Client: My target is a PB1 domain-containing protein from Rotaria. Its strands mix lysines and arginines with leucines and phenylalanines. How does a nanobody satisfy both charged and greasy neighbours?

Target: MVLFDLMMLSLLEVKSKFGAEFRRFELDRKNPIKFDDFHKLIEDLHGLQNIAFHITYLDKDGELLSINNDTIIEHMLRVYSGLLRIFVQRKGKEIVCQLDRETD

Starting nanobody: QVKLQQSGGGLVQPGGSLRLSCAASESISGINLMGWYRQAPGNQRELVATITNGGSTNYADSVKGRFTISRDNAKNTVYLQMNNLEPGDTAVYYCNLDLISSSDDDNEYWGQGTQVTVSS

Structure prediction before any mutation:
Amino acid sequence: MVLFDLMMLSLLEVKSKFGAEFRRFELDRKNPIKFDDFHKLIEDLHGLQNIAFHITYLDKDGELLSINNDTIIEHMLRVYSGLLRIFVQRKGKEIVCQLDRETD
Amino acid sequence: QVKLQQSGGGLVQPGGSLRLSCAASESISGINLMGWYRQAPGNQRELVATITNGGSTNYADSVKGRFTISRDNAKNTVYLQMNNLEPGDTAVYYCNLDLISSSDDDNEYWGQGTQVTVSS
């Protein structure tokens, strides 16, 4: 019982929204994912290959903030205790040359 | 169970304006996100604009400077003012509500859709 409860505390549940599409997954608080890997995860999850997109979340004060670097990911893994909701938004229909430099 | 009732829309000439409204059936409290999405035939539903309960806004690049999202919390209503409309804005527009504080309950709601057609 105690080990199960501790394992659940080590995971952050995430619900990702792209348009009307939702996906759920978990992130390991103990081994923080790097932003490049996180971006690739979201890309694969929503089938966004060759599509420019950015990722936001709603913080505890109700502000919509960008997830665009390792520091933000480490912060959100540290401070969220419940379901994290992220929002994925297409930047445009043009090719990868308009992508955020952090992800390509 | 929250219901979202949309109104507005219709046929307008290029360069024209329309205002969409979306009223929630009950008061919306706590951290939430309301917004507008649109879907043209053969495309996925895409974000147009969102607004937090505190008034912070976010827009798709394609509508920045032309569209304005606002909300009236006393009326539980979100609005989309669409100016300088282009044929590419033709779509069904959907109102959306996301409740953030719920962990496992159904916390996403959609309106019924409103057709906007920009045509000469």

Consultant: We can weigh each step against the parent, the best design so far. All structures and binding effects here are computed and would need experimental confirmation. Numbering is sequential along each chain, not by an antibody scheme.

Client: The first step is L33P with N58Q. Binder L33, in CDR1, packs on target F87, while N58, in CDR2, hydrogen-bonds to target Q89. Better binder or worse?

Consultant: A worse one, by prediction, with no reliable pose. Proline may distort CDR1, or glutamine may overshoot its partner; the pairing hides which.

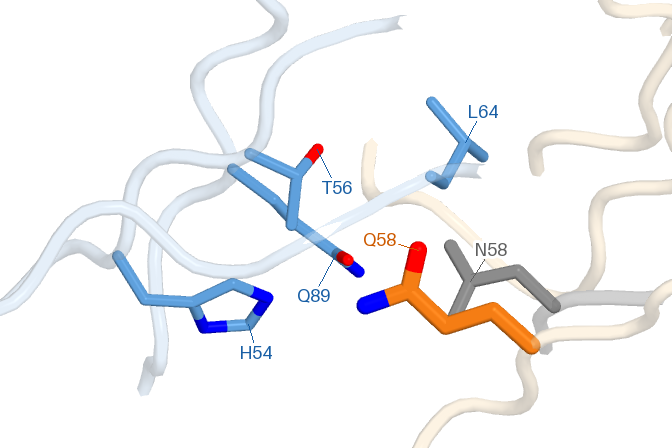
N58Q near target H54, T56, L64 and Q89, with the old side chain gray, the new orange and target residues blue. The close-ups each come from a single predicted structure, whose polar contacts are dashed; the discussion ignores those that don't recur across predictions.

Client: Should I prioritize L33E alone, replacing that same leucine against target F87?

Consultant: No, predicted binding falls, and the pose is uncertain. A carboxylate probably pays to shed water beside that nonpolar ring.

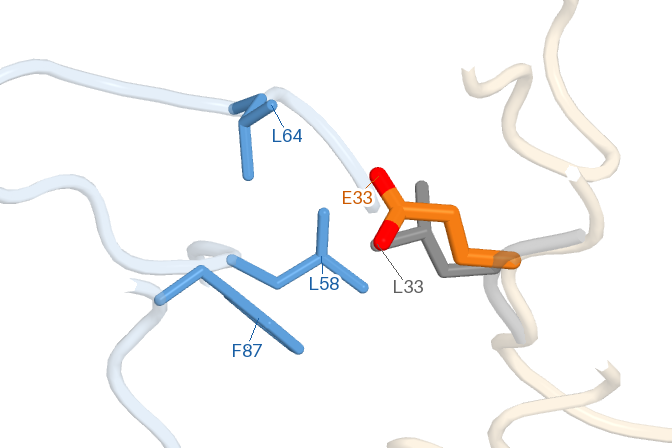
L33E laid onto the parent's pose, near target L58, L64 and F87.

Client: D98L replaces a CDR3 aspartate that forms a salt bridge with target K17. Up, down or flat?

Consultant: Up, in the prediction, so this becomes the parent. Leucine packs on target K17 and F87, and binder S101 and D104 gain backbone hydrogen bonds to target R85 and R24, though binder N96 loses its bond to K17. Covering the ring and the lysine's hydrocarbon stem seems worth more than the charge pair.

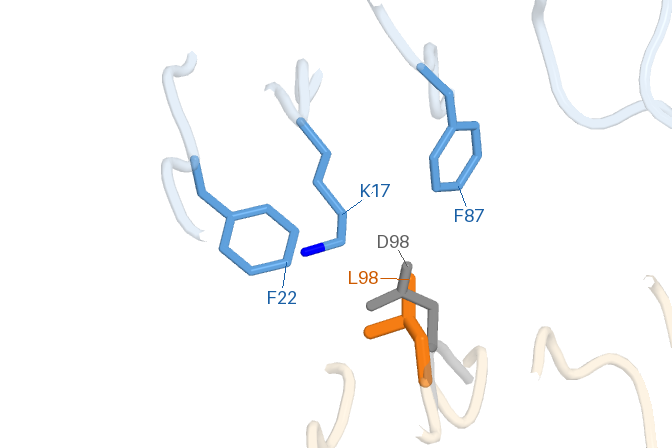
D98L near target K17, F22 and F87.

Client: In CDR3, I100 packs on target L58 and R85, and S103's backbone bonds to that arginine. Before I order I100E with S103E, do they hurt?

Consultant: Yes, predicted binding suffers badly, and no dependable pose emerges. Despite the nearby arginine, losing isoleucine's nonpolar packing may be costly, though either change could be responsible.

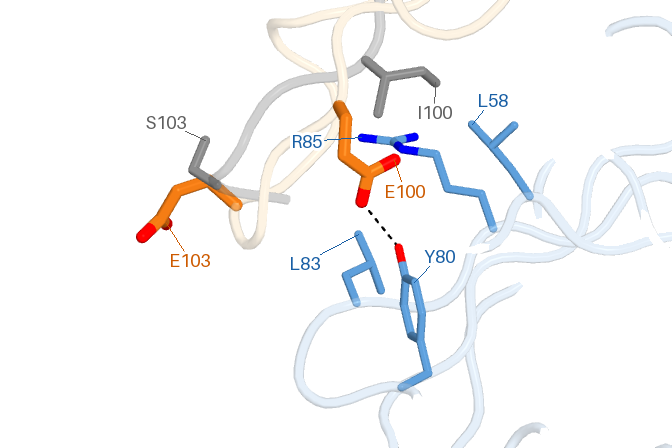
I100E and S103E near target L58, Y80, L83 and R85.

Client: What about N58L with S103G, replacing the residues that bond to target Q89 and R85? Better or worse?

Consultant: A far better predicted binder, and both changes carry forward. Binder L58 packs on target T56 and Q89, while glycine keeps the backbone bond to R85. Binder S56 and D61 gain hydrogen bonds to target L64's backbone and H54. Leucine may seat CDR2 more snugly, or glycine may relax CDR3; neither is isolated.

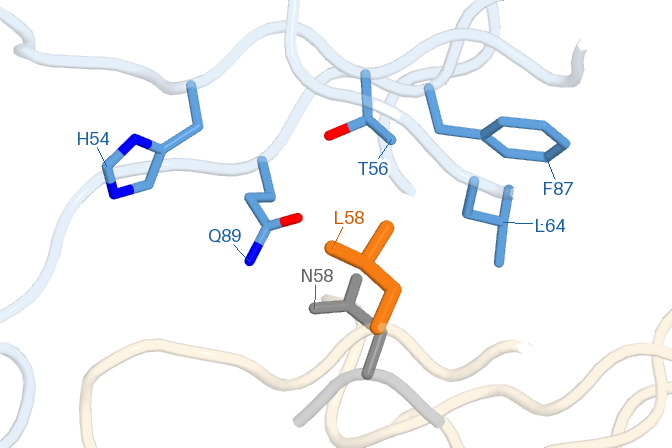
N58L near target H54, T56, L64, F87 and Q89.

Client: Does I100W deserve priority? The isoleucine still rests on target L58 and R85.

Consultant: No, expected binding drops sharply. Tryptophan keeps those partners and reaches target F87, but binder D104 loses its backbone bond to target R24. The bulky ring may displace the loop.

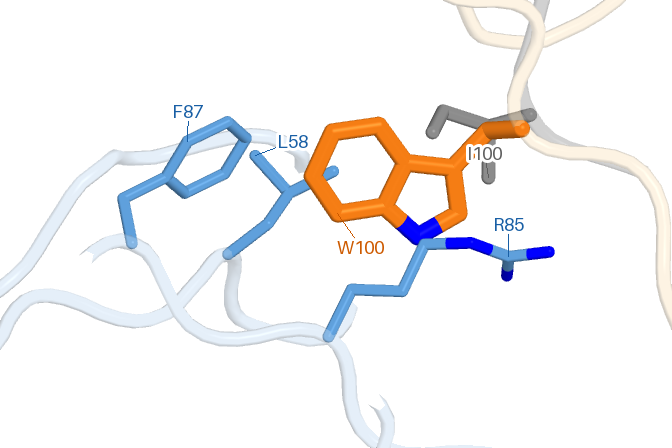
I100W near target L58, R85 and F87.

Client: Next, L33S with T57M. Binder L33 now lies against target L64 and F87, and T57, in CDR2, grazes that same leucine. Which way?

Consultant: Far down, as modelled, without a trustworthy pose. Small, polar serine probably leaves the greasy patch uncovered, although methionine may contribute.

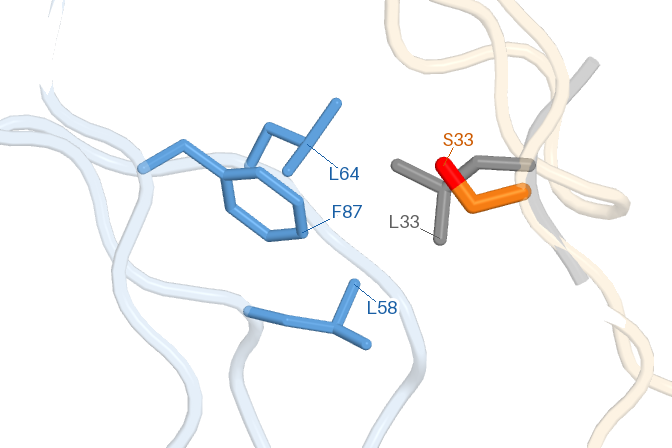
L33S laid onto the parent's pose, near target L58, L64 and F87.

Client: Would L33V with E108W hurt? Besides that leucine's packing, it replaces a CDR3 glutamate that pairs with target K17 and rests on F22.

Consultant: Yes, the predicted loss is large and the pose unresolved. Valine may be too short, and tryptophan cannot form the salt bridge. Either could explain it.

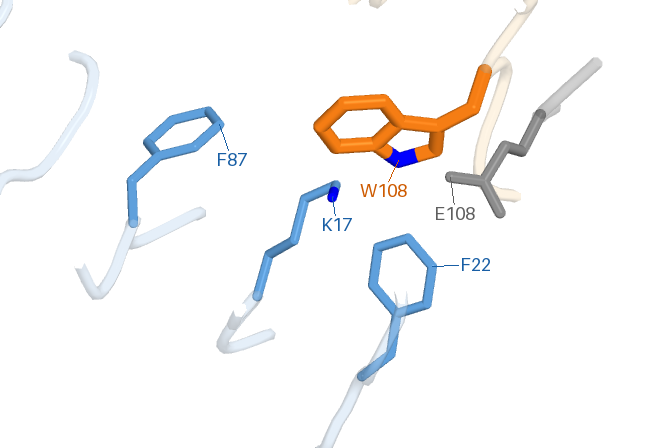
E108W near target K17, F22 and F87.

Client: I31P changes a CDR1 isoleucine that only brushes target L58. Better or worse?

Consultant: Neither; predicted binding stays comparable, and the parent stands. Proline makes no lasting contact, but there is apparently little to lose.

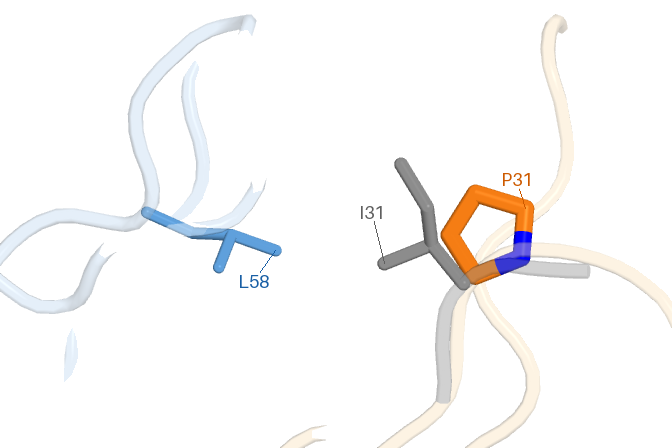
I31P near target L58.

Client: Should I prioritize I100F with S101H? Binder I100 packs on target L58 and R85, and S101's backbone bonds to the latter.

Consultant: No, computed binding falls. Histidine keeps the backbone bond and phenylalanine adds target F87, but binder S56 loses contacts and D104's backbone bond to target R24 disappears again. The echo of tryptophan suggests that aromatics fit poorly at 100, though histidine's share is unknown.

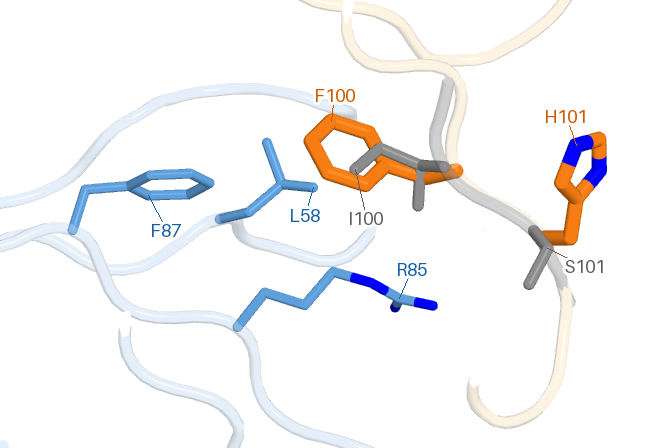
I100F and S101H near target L58, R85 and F87.

Client: T52L replaces a CDR2 threonine sitting against target L64. Up, down or flat?

Consultant: Down, by prediction. Leucine touches target L58 as well as L64, while binder S56 stops packing on target E63. The extra bulk may nudge CDR2 aside, though the contacts don't settle it.

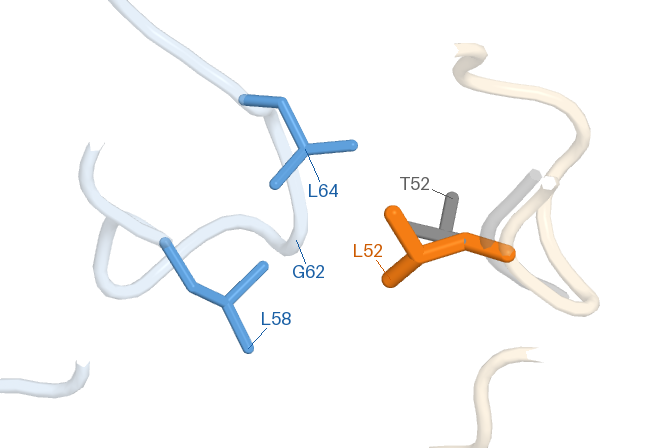
T52L near target L58, G62 and L64.

Client: Binder T57 skims target L64, and binder L58 packs on target T56 and Q89. Is there harm in ordering T57I with L58I?

Consultant: No, the prediction is essentially neutral, so the parent stays. Binder I57 remains peripheral, and I58 keeps target T56 while trading Q89 for L64. Either leucine or isoleucine seems to serve at 58.

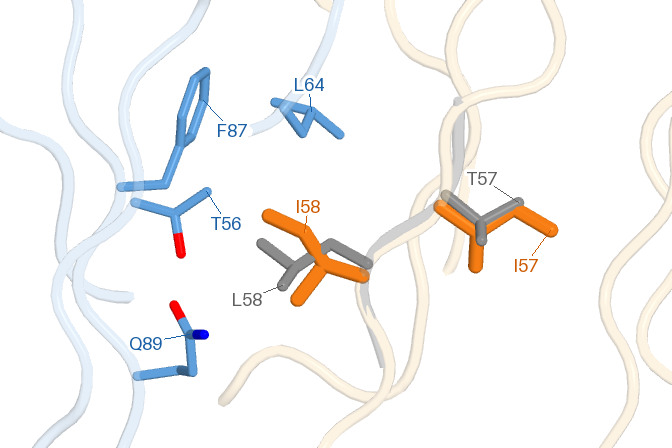
L58I and T57I near target T56, L64, F87 and Q89.

Client: Now T57I with D105N, pairing that marginal threonine with a CDR3 aspartate that has no steady target partner. Better or worse?

Consultant: Neither; they are predicted to bind comparably and aren't kept. Isoleucine hardly meets target L64 and asparagine finds no partner, so this particular charge looks dispensable.

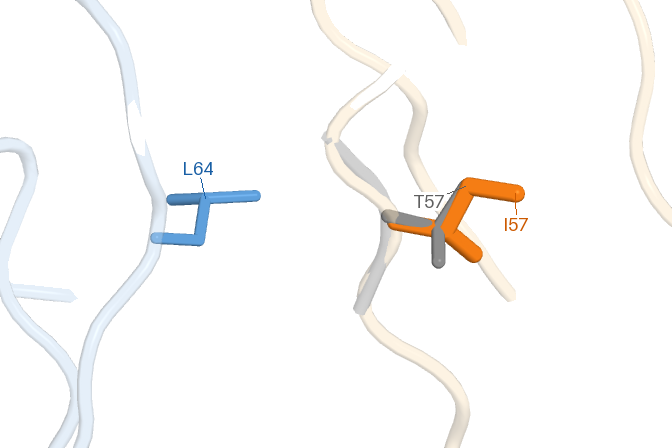
T57I near target L64.

Client: And T57I with E108Y, which also replaces the glutamate contacting target K17 and F22? A priority?

Consultant: No, expected binding plunges, with no convincing pose. Since T57I is tolerated in two other combinations, suspicion falls on tyrosine, which removes the salt bridge and adds bulk.

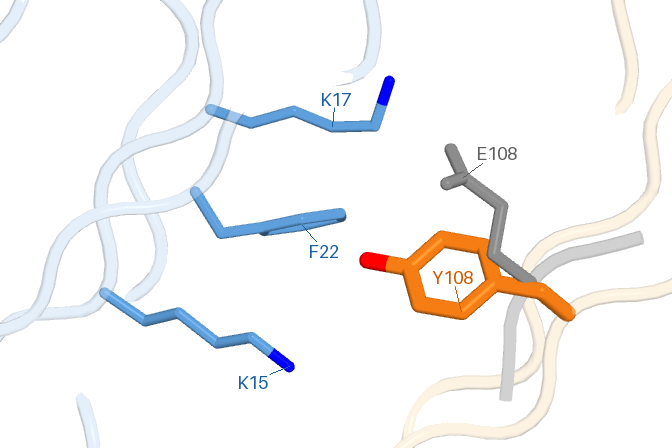
E108Y near target K15, K17 and F22.

Client: D104I with D106W replaces two CDR3 aspartates. The first holds target R24 by a salt bridge and a backbone bond; the second pairs with target K15 and R85. Which direction?

Consultant: Steeply down in the model, and the pose is in doubt. Those basic residues probably miss their acidic partners, though the two losses can't be separated.

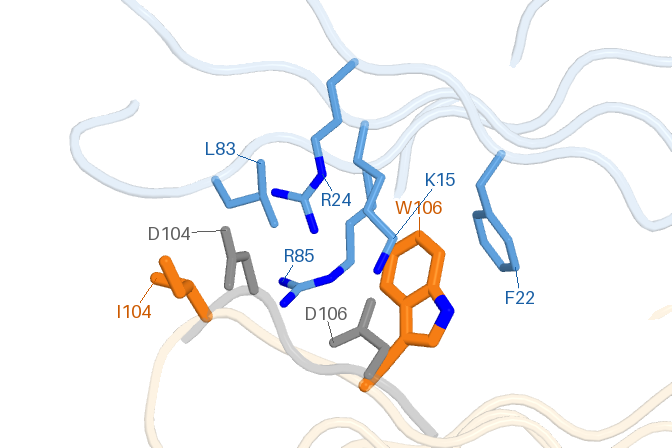
D104I and D106W laid onto the parent's pose, near target K15, F22, R24, L83 and R85.

Client: Before I order I31L with G54V, do they hurt? Binder I31 scarcely reaches target L58, and G54, in CDR2, has no consistent contact.

Consultant: No, they are predicted to help, and both are kept. Binder L31 packs on target L58, while binder V54 and T52 settle against target G62. Modest nonpolar side chains plausibly fill gaps at the rim, though credit can't be divided.

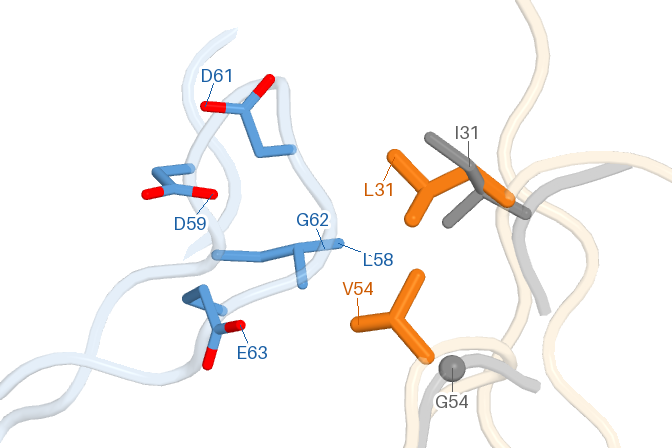
I31L and G54V near target L58, D59, D61, G62 and E63.

Client: Which design comes out best?

Consultant: That one, carrying I31L, G54V, N58L, D98L and S103G. It has a confident modelled interface and far better predicted binding than the start.

Final nanobody: QVKLQQSGGGLVQPGGSLRLSCAASESISGLNLMGWYRQAPGNQRELVATITNVGSTLYADSVKGRFTISRDNAKNTVYLQMNNLEPGDTAVYYCNLLLISSGDDDNEYWGQGTQVTVSS

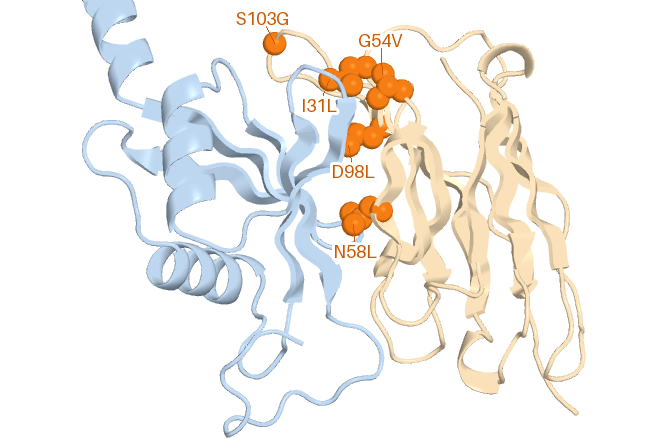
The final complex, with the target pale blue, the binder pale orange and side chains that differ from the start as orange spheres.

Client: So what does this target want?

Consultant: The predictions favor medium-sized aliphatic side chains over the strands: binder L33 and L98 on target F87, binder I100 on target L58 and R85, and leucine or isoleucine at binder 58 on target T56. Binder L31 and V54, supported only as a pair, extend that cover.

Around it, they favor keeping binder acids D104, D106 and E108 opposite target R24, K15, R85 and K17, along with the backbone bonds from binder 101 and 103 to target R85. Not every salt bridge merits keeping, as binder 98 shows.

They argue against charge at binder 33, leucine at 52 and tryptophan at 100. With less certainty, since those changes come paired, avoid shrinking 33, putting glutamate or phenylalanine at 100, or swapping the three acids for bulky hydrophobic residues.